Student: The target is methylmalonyl-CoA epimerase from Virgibacillus, with this sequence: MQNLAHIAIAVKSIEKALPFYTDLLGIPLKYTEIIPSEAIKAAFLQLGEVSIELMEPINATSTIQRFIDKRGEGIHHIAFEVAKLEKQLTKLSEAGVRLVDKQPRPGASGSQVAFIHPSAANGVLLELCQHNHTTGN

The starting design is a 79-residue minibinder: GVSEEEFEKQLGSDRALRLSYLLFDDEEDWEKFKKEYDKIMEELRKKAGEFKSIEELIAEFLKRHSKLLDKIFKEIANR

Computed backbone of the complex, before any changes:
């Protein structure tokens, strides 16, 4: 079964972006985290079973800073939760869908992830995520 | 030194590579970047034990990753 897992949004500042989500839309902040290998600070907002991930670049080495410079703030990618990621990737590959990742890769919280080439999704970068147990992250 | 397990935990997902995909308008340019990125990662894997900490290794990775992006976009701008 597949569900919406998260929507990742590039923002210039989590501090400036958060009040819209938390105070006006009532979407609670779950936590923030520094992710050094990507040079970002991330804020994870919980909308039901879906997470909204705000990504703020820490400095100019972040690809998210380059994304914002090129495209502005906005949605970076959308992630779907899948039950059997390897099976899903095999099905997509057999159907001729291009994959950014041909095999599952380690992701956050012990997950397995793979990115799908945006040509199959009308220009949207899609991520598929598998978690071992389920509800929440 | 940094162990193979620690390296793969922090950098092995290649998420920084994946997050860079949308910076490229041309698939050929992204494939060129990916090829050079893979070389950087191979070198850092081989030398992981020479770093004092995972933080130092990540800093070197970010430096090389950023310089590679600068190099490729400079080449693109000159076409």
């Amino acid at each position: 079964m597949q569900n919406l897992a998260h929507i990742a949004i590039a923002v210039k500042s989590i501090e400036k972006a958060l009040p819209f989500y938390t105070d006006l839309l009532g979407i609670p902040l779950k936590y923030t985290e520094i992710i050094p290998s990507e040079a970002i600070k991330a804020a994870f907002l919980q909308l039901g079973e879906v997470s909204i991930e705000l990504m703020e670049p820490i400095n100019a080495t972040s690809t998210i800073q380059r994304f914002i410079d090129k495209r502005g703030e906005g949605i970076h990618h959308i992630a779907f939760e899948v039950a059997k990621l390897e099976k899903q990737l095999t099905k997509l590959s057999e159907a001729g869908v291009r994959l950014v990742d041909k095999q599952p890769r380690p992701g956050a919280s012990g997950s397995q992830v793979a990115f799908i080439h945006p040509s199959a999704a009308n220009g949207v970068l899609l991520e598929l995520c598998q978690h071992n147990h389920t509800t929440g992250n | 030194g940094v162990s193979e397990e620690e390296f793969e935990k922090q950098l092995g997902s290649d998420r920084a590579l994946r997050l860079s995909y949308l910076l490229f308008d041309d698939e050929e340019d992204w494939e060129k970047f990916k090829k050079e990125y893979d070389k950087i990662m191979e070198e850092l894997r081989k030398k992981a034990g020479e770093f004092k900490s995972i933080e130092e290794l990540i800093a070197e990775f970010l430096k090389r990753h950023s310089k590679l992006l600068d190099k490729i976009f400079k080449e693109i701008a000159n076409r």

How does it sit on the target?

Tutor: The binder's second helix, including Arg15, Arg18, Leu19, Tyr21, Leu22 and Leu23, lies across target strands and helices. Its fourth helix runs past the target's Pro36, Thr61 and Arg66, and its third reaches the target's Arg98 and Val100. All structures and binding effects here are computed predictions and may be mistaken.

Student: What does Ser13→Arg do, in the loop before the binder's second helix?

Tutor: The variant ranks about the same. Serine only grazes the target's Arg105 and Pro106, while arginine lies along Pro106, Gly107 and Ala108. The extra contact brings no apparent gain, so the parent sequence stays.

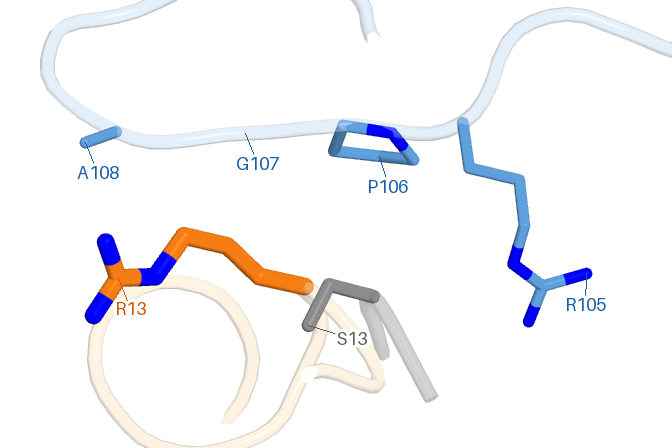
Ser13→Arg beside the target's Arg105, Pro106, Gly107 and Ala108, with the old side chain gray, the new one orange and target residues blue. Here and below, any dashes link polar atoms that lie close in one sampled model; the discussion ignores those that don't recur across predictions.

Student: And Ile58→Met, in the fourth helix?

Tutor: It ranks worse. Isoleucine rests on the target's Pro36, and methionine touches Ser37 as well. The contacts don't explain the drop, though a stiff, branched side chain may fit here better than a flexible one.

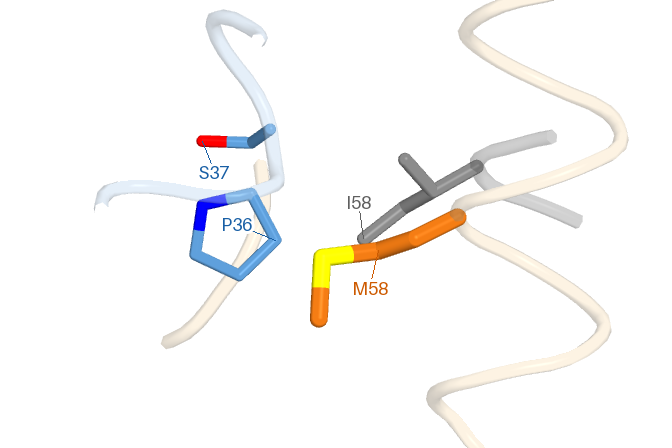
Ile58→Met with the target's Pro36 and Ser37.

Student: How does Ser20→Lys fare in the second helix?

Tutor: That is a far poorer predicted binder. Serine just brushes the target's Thr63, and with lysine the complex has no reliable predicted arrangement. Perhaps a long, charged side chain cannot be accommodated there.

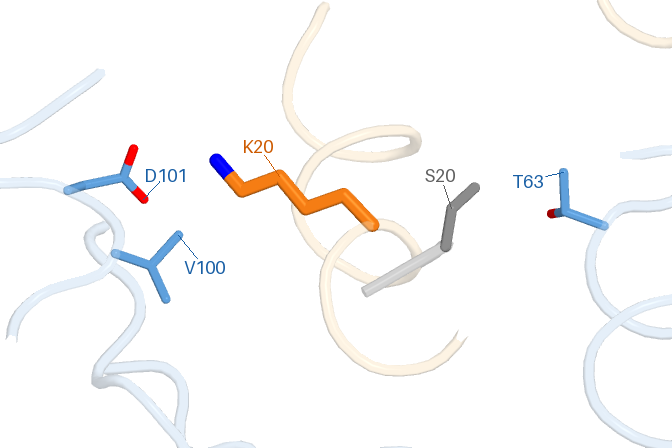
Ser20→Lys with the target's Thr63, Val100 and Asp101.

Student: What about Arg18→Met, in the same helix?

Tutor: This variant ranks better and becomes the parent sequence. Arginine lies against the target's Asp101 and Phe115 and forms a salt bridge with Asp101, but it is also near the target's positive Arg105. Methionine gives up the bridge and settles against the target's Val100 and Phe115. The binder's Ser13 now meets the target's Gly107, and its Asp14 gains packing and a backbone hydrogen bond with Pro106, although its Tyr21 loses packing on His117. A neutral, greasy side chain probably suits this patch and relieves the repulsion.

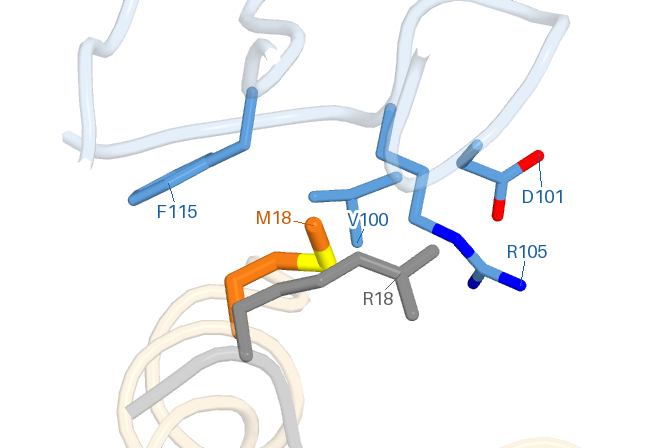
Arg18→Met among the target's Val100, Asp101, Arg105 and Phe115.

Student: What happens with Leu23→Met, at the end of that helix?

Tutor: The result is a poorer predicted binder. Leucine nestles against the target's Thr63, Arg66 and Phe67. Methionine trades Thr63 for Lys70 and keeps the backbone hydrogen bond to Lys70. The binder's Ser20 and Tyr21 pick up packing, yet leucine's branched shape seems the better fit.

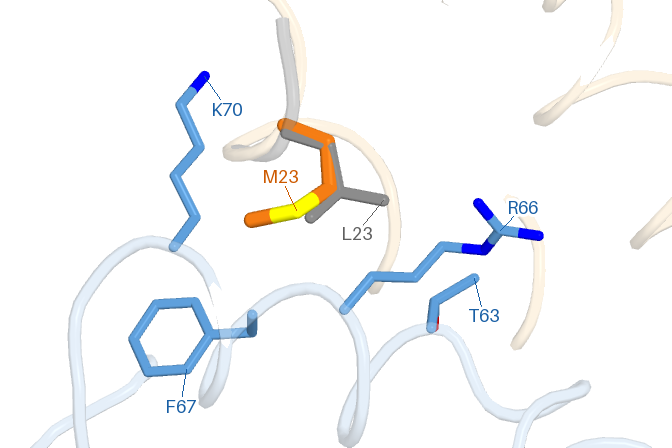
Leu23→Met with the target's Thr63, Arg66, Phe67 and Lys70.

Student: And Tyr21→Val, also in the second helix?

Tutor: The ranking hardly moves, and tyrosine stays. Valine keeps the packing on the target's Val100, Pro118 and Leu125 but cannot hydrogen-bond to His117. Elsewhere, the binder's Ser13 and Asp14 loosen their hold, while its Arg15 and Glu31 gain salt bridges. Either the hydrogen bond matters little or these shifts offset its loss.

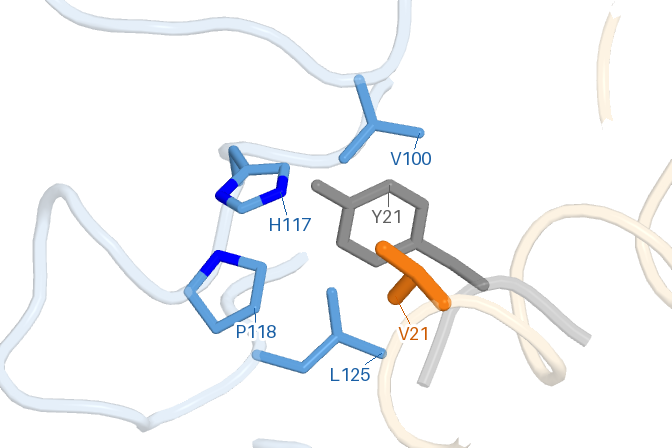
Tyr21→Val with the target's Val100, His117, Pro118 and Leu125.

Student: How does Arg15→Glu do, at the start of that helix?

Tutor: It ranks worse. Arginine forms salt bridges with the target's Glu38 and Glu53. Glutamate loses them and puts a negative charge near the target's Glu38 and Glu127, so attraction likely turns into repulsion.

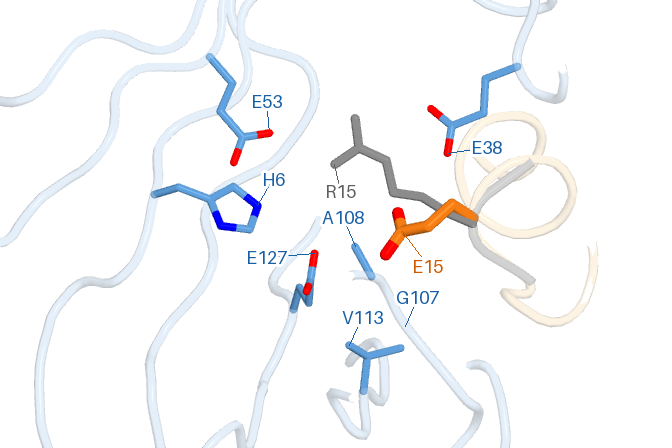
Arg15→Glu near the target's Glu38, Glu53 and Glu127.

Student: What about Asp14→Gly, in the loop just before it?

Tutor: Glycine makes a poorer predicted binder. Aspartate lies against the target's Arg105 and Pro106 and pairs its charge with Arg105. Glycine keeps only the backbone hydrogen bond to Pro106, and the binder's Leu17 also loses touch with Arg105. That suggests the acidic side chain helps secure this loop.

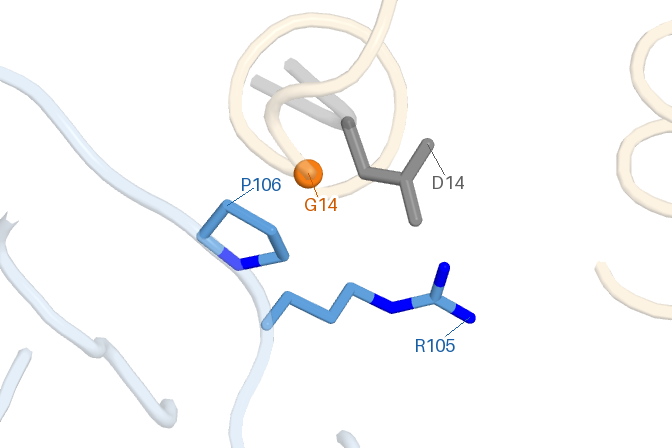
Asp14→Gly with the target's Arg105 and Pro106.

Student: Back at position 15, what does Arg15→Tyr do?

Tutor: It ranks far worse. Tyrosine packs against the target's Phe115 and Glu127 and hydrogen-bonds to Glu127, but the salt bridges to Glu38 and Glu53 are gone. The binder's Asp14 and Leu17 lose packing too, despite gains at its Ala16 and Tyr21. Both replacements remove the positive charge, which this acidic patch appears to need, and the bulky ring may also disturb its neighbors.

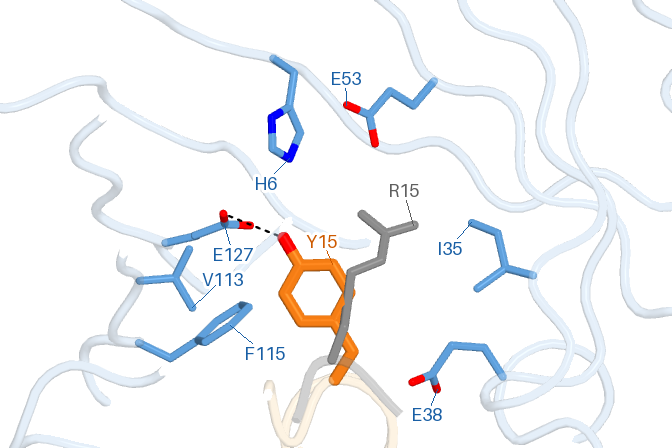
Arg15→Tyr near the target's Glu38, Glu53, Phe115 and Glu127.

Student: And Asp14→Leu?

Tutor: This is a much poorer predicted binder. Leucine touches the target's Ser37 instead of Arg105 and Pro106, losing both the salt bridge and the backbone hydrogen bond that glycine retains. The binder's Leu17, Ser20 and Tyr21 also lose contacts, so the disturbance seems to spread along the helix.

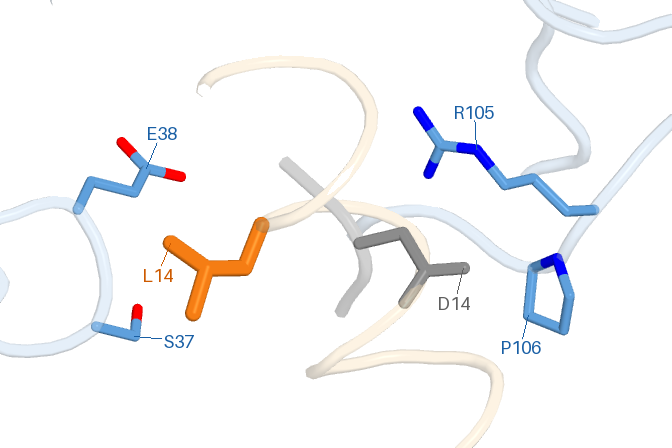
Asp14→Leu with the target's Ser37, Glu38, Arg105 and Pro106.

Student: How does Asp70→Trp fare, in the fourth helix?

Tutor: The variant ranks worse. Aspartate forms a salt bridge with the target's Arg66, whereas tryptophan finds no lasting contact. The binder's Ser66 also loses its backbone hydrogen bond to that arginine, though its Leu62 gains a contact with the target's Ser37. The lost charge pairing is the likely cost.

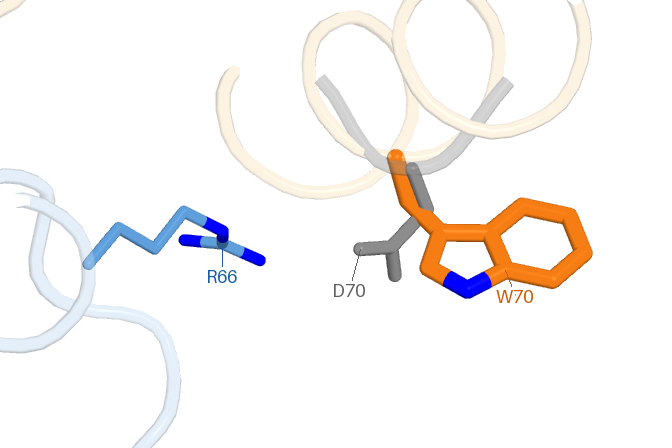
Asp70→Trp beside the target's Arg66.

Student: What about Ser66→Asn, one turn earlier?

Tutor: It is a better predicted binder, and it joins Met18 in the parent sequence. The binder's serine hydrogen-bonds to the target's Arg66, while asparagine instead packs against and hydrogen-bonds to the target's Thr61. The slightly longer amide may reach that polar loop residue with better geometry.

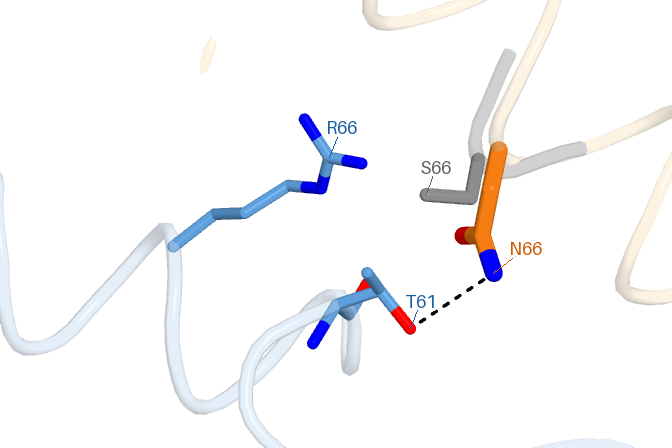
Ser66→Asn with the target's Thr61 and Arg66.

Student: And Lys74→Glu, further along that helix?

Tutor: Its rank is essentially unchanged. Neither side chain makes a steady contact with the target, which probably explains why reversing the charge matters so little. Lysine stays.

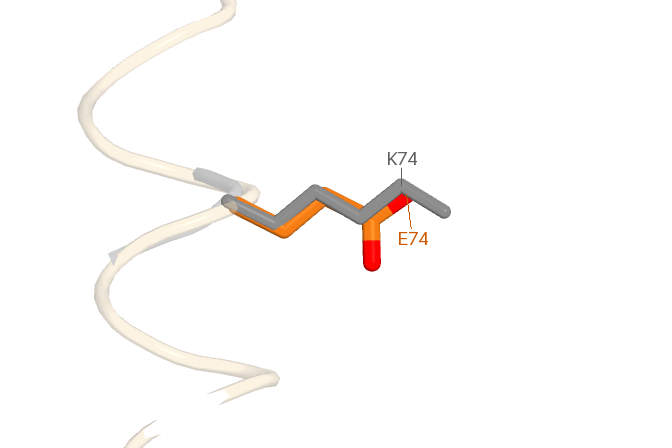
Lys74→Glu, with no target residue close enough to be drawn.

Student: What does Asp38→Tyr do, in the third helix?

Tutor: It ranks level with the parent sequence and is not kept. A salt bridge to the target's Arg105 becomes a hydrogen bond. The binder's Met18 gains packing on Arg105, while its Leu17, Trp30 and Lys34 lose contacts. The exchange appears roughly even.

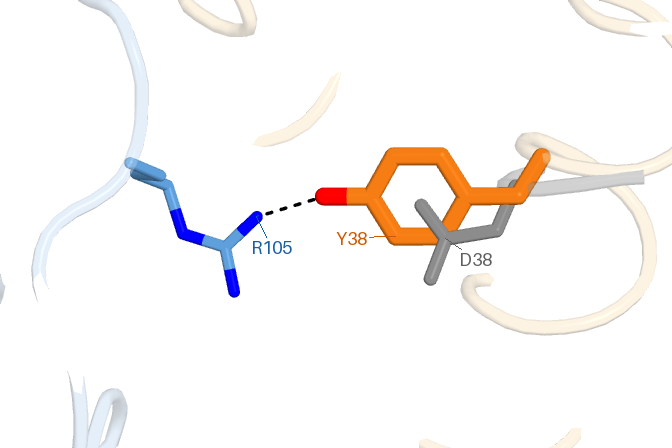
Asp38→Tyr beside the target's Arg105.

Student: How does Asp14→Leu do now that the parent sequence carries Asn66?

Tutor: Again it ranks far worse. Aspartate holds the target's Arg105 and Pro106 as before, and with leucine the binder has no dependable predicted placement. Asn66 does not appear to compensate for losing that anchor.

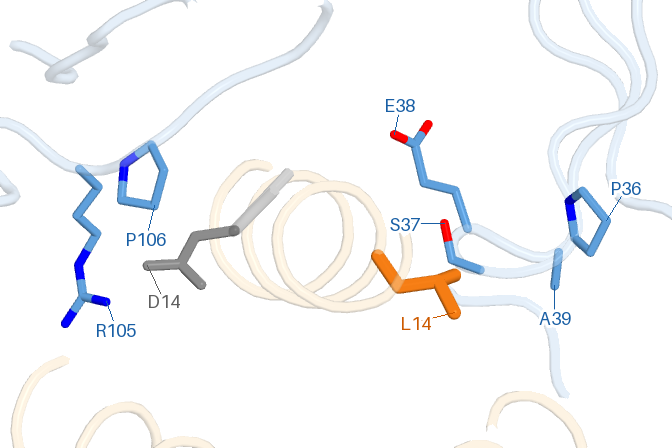
Asp14→Leu, laid onto the parent sequence's pose, near the target's Ser37, Glu38, Arg105 and Pro106.

Student: What about Asp25→Tyr, in the loop after the second helix?

Tutor: That gives a poorer predicted binder. Aspartate forms a salt bridge with the target's Lys70, and tyrosine makes no stable contact in its place. As at binder position 70, an aromatic ring seems a poor substitute for a matched charge.

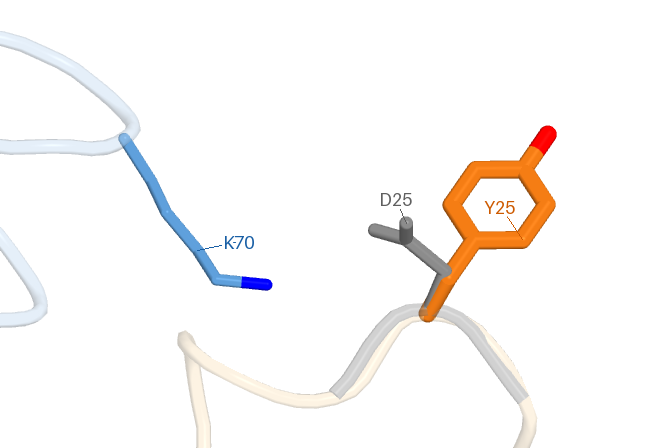
Asp25→Tyr beside the target's Lys70.

Student: And Phe24→Met, next door?

Tutor: It ranks worse. Both side chains only skim the target's Lys70, and the binder's Glu27 even gains packing on the target's Arg98, so the contacts offer no explanation. Phenylalanine might support the binder's own fold.

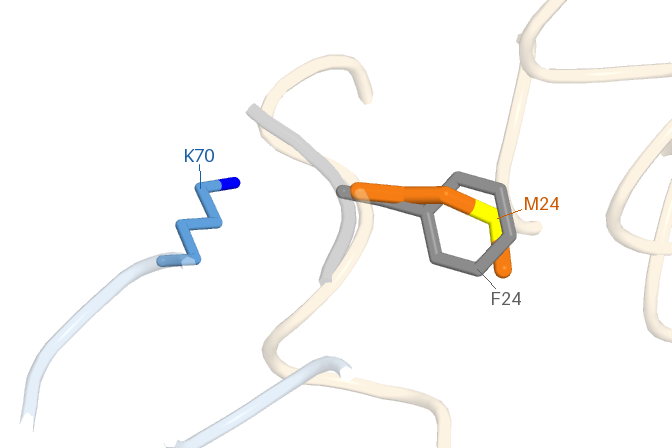
Phe24→Met near the target's Lys70.

Student: Which design comes out best overall?

Tutor: The one carrying Arg18→Met/Ser66→Asn. It ranks far better than the starting design, and its interface is predicted with confidence.

Its sequence is: GVSEEEFEKQLGSDRALMLSYLLFDDEEDWEKFKKEYDKIMEELRKKAGEFKSIEELIAEFLKRHNKLLDKIFKEIANR

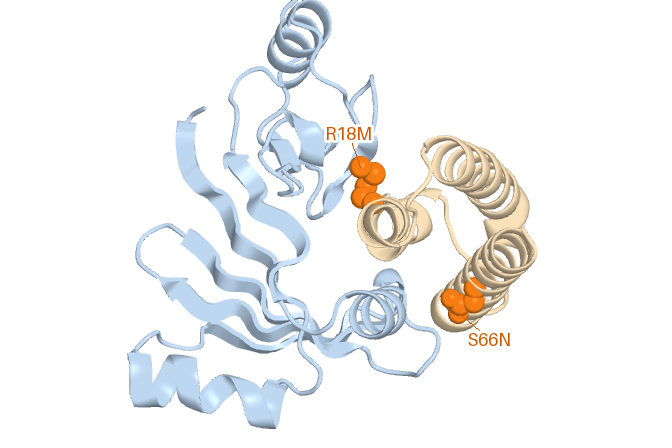
The whole final complex, with the target pale blue, the binder pale orange and the side chains of Met18 and Asn66 as orange spheres.

Student: So what does this target want from a binder?

Tutor: The predictions favor a hydrophobic face on the second helix, with matched charges around it. The binder's Met18 covers the target's Phe115 without placing a positive charge beside Arg105. Its Leu23 suits the patch around the target's Phe67, and position 21 accepts tyrosine or valine against the target's Val100, Pro118 and Leu125. The binder's Leu19 and Leu22 also pack in this face, though no variant tests them.

Around that face, the predictions favor the binder's Asp14 against the target's Arg105, Arg15 against Glu38 and Glu53, Asp25 against Lys70, and Asp70 against Arg66. They also prefer asparagine at binder position 66, facing the target's Thr61. Binder positions 13, 38 and 74 tolerate the mutations tried.

They argue against giving up those charges, especially for leucine at binder position 14 or tyrosine at 15, and against lysine in place of the small Ser20. Methionine helps at 18, but Leu23, Phe24 and Ile58 are better left as they are.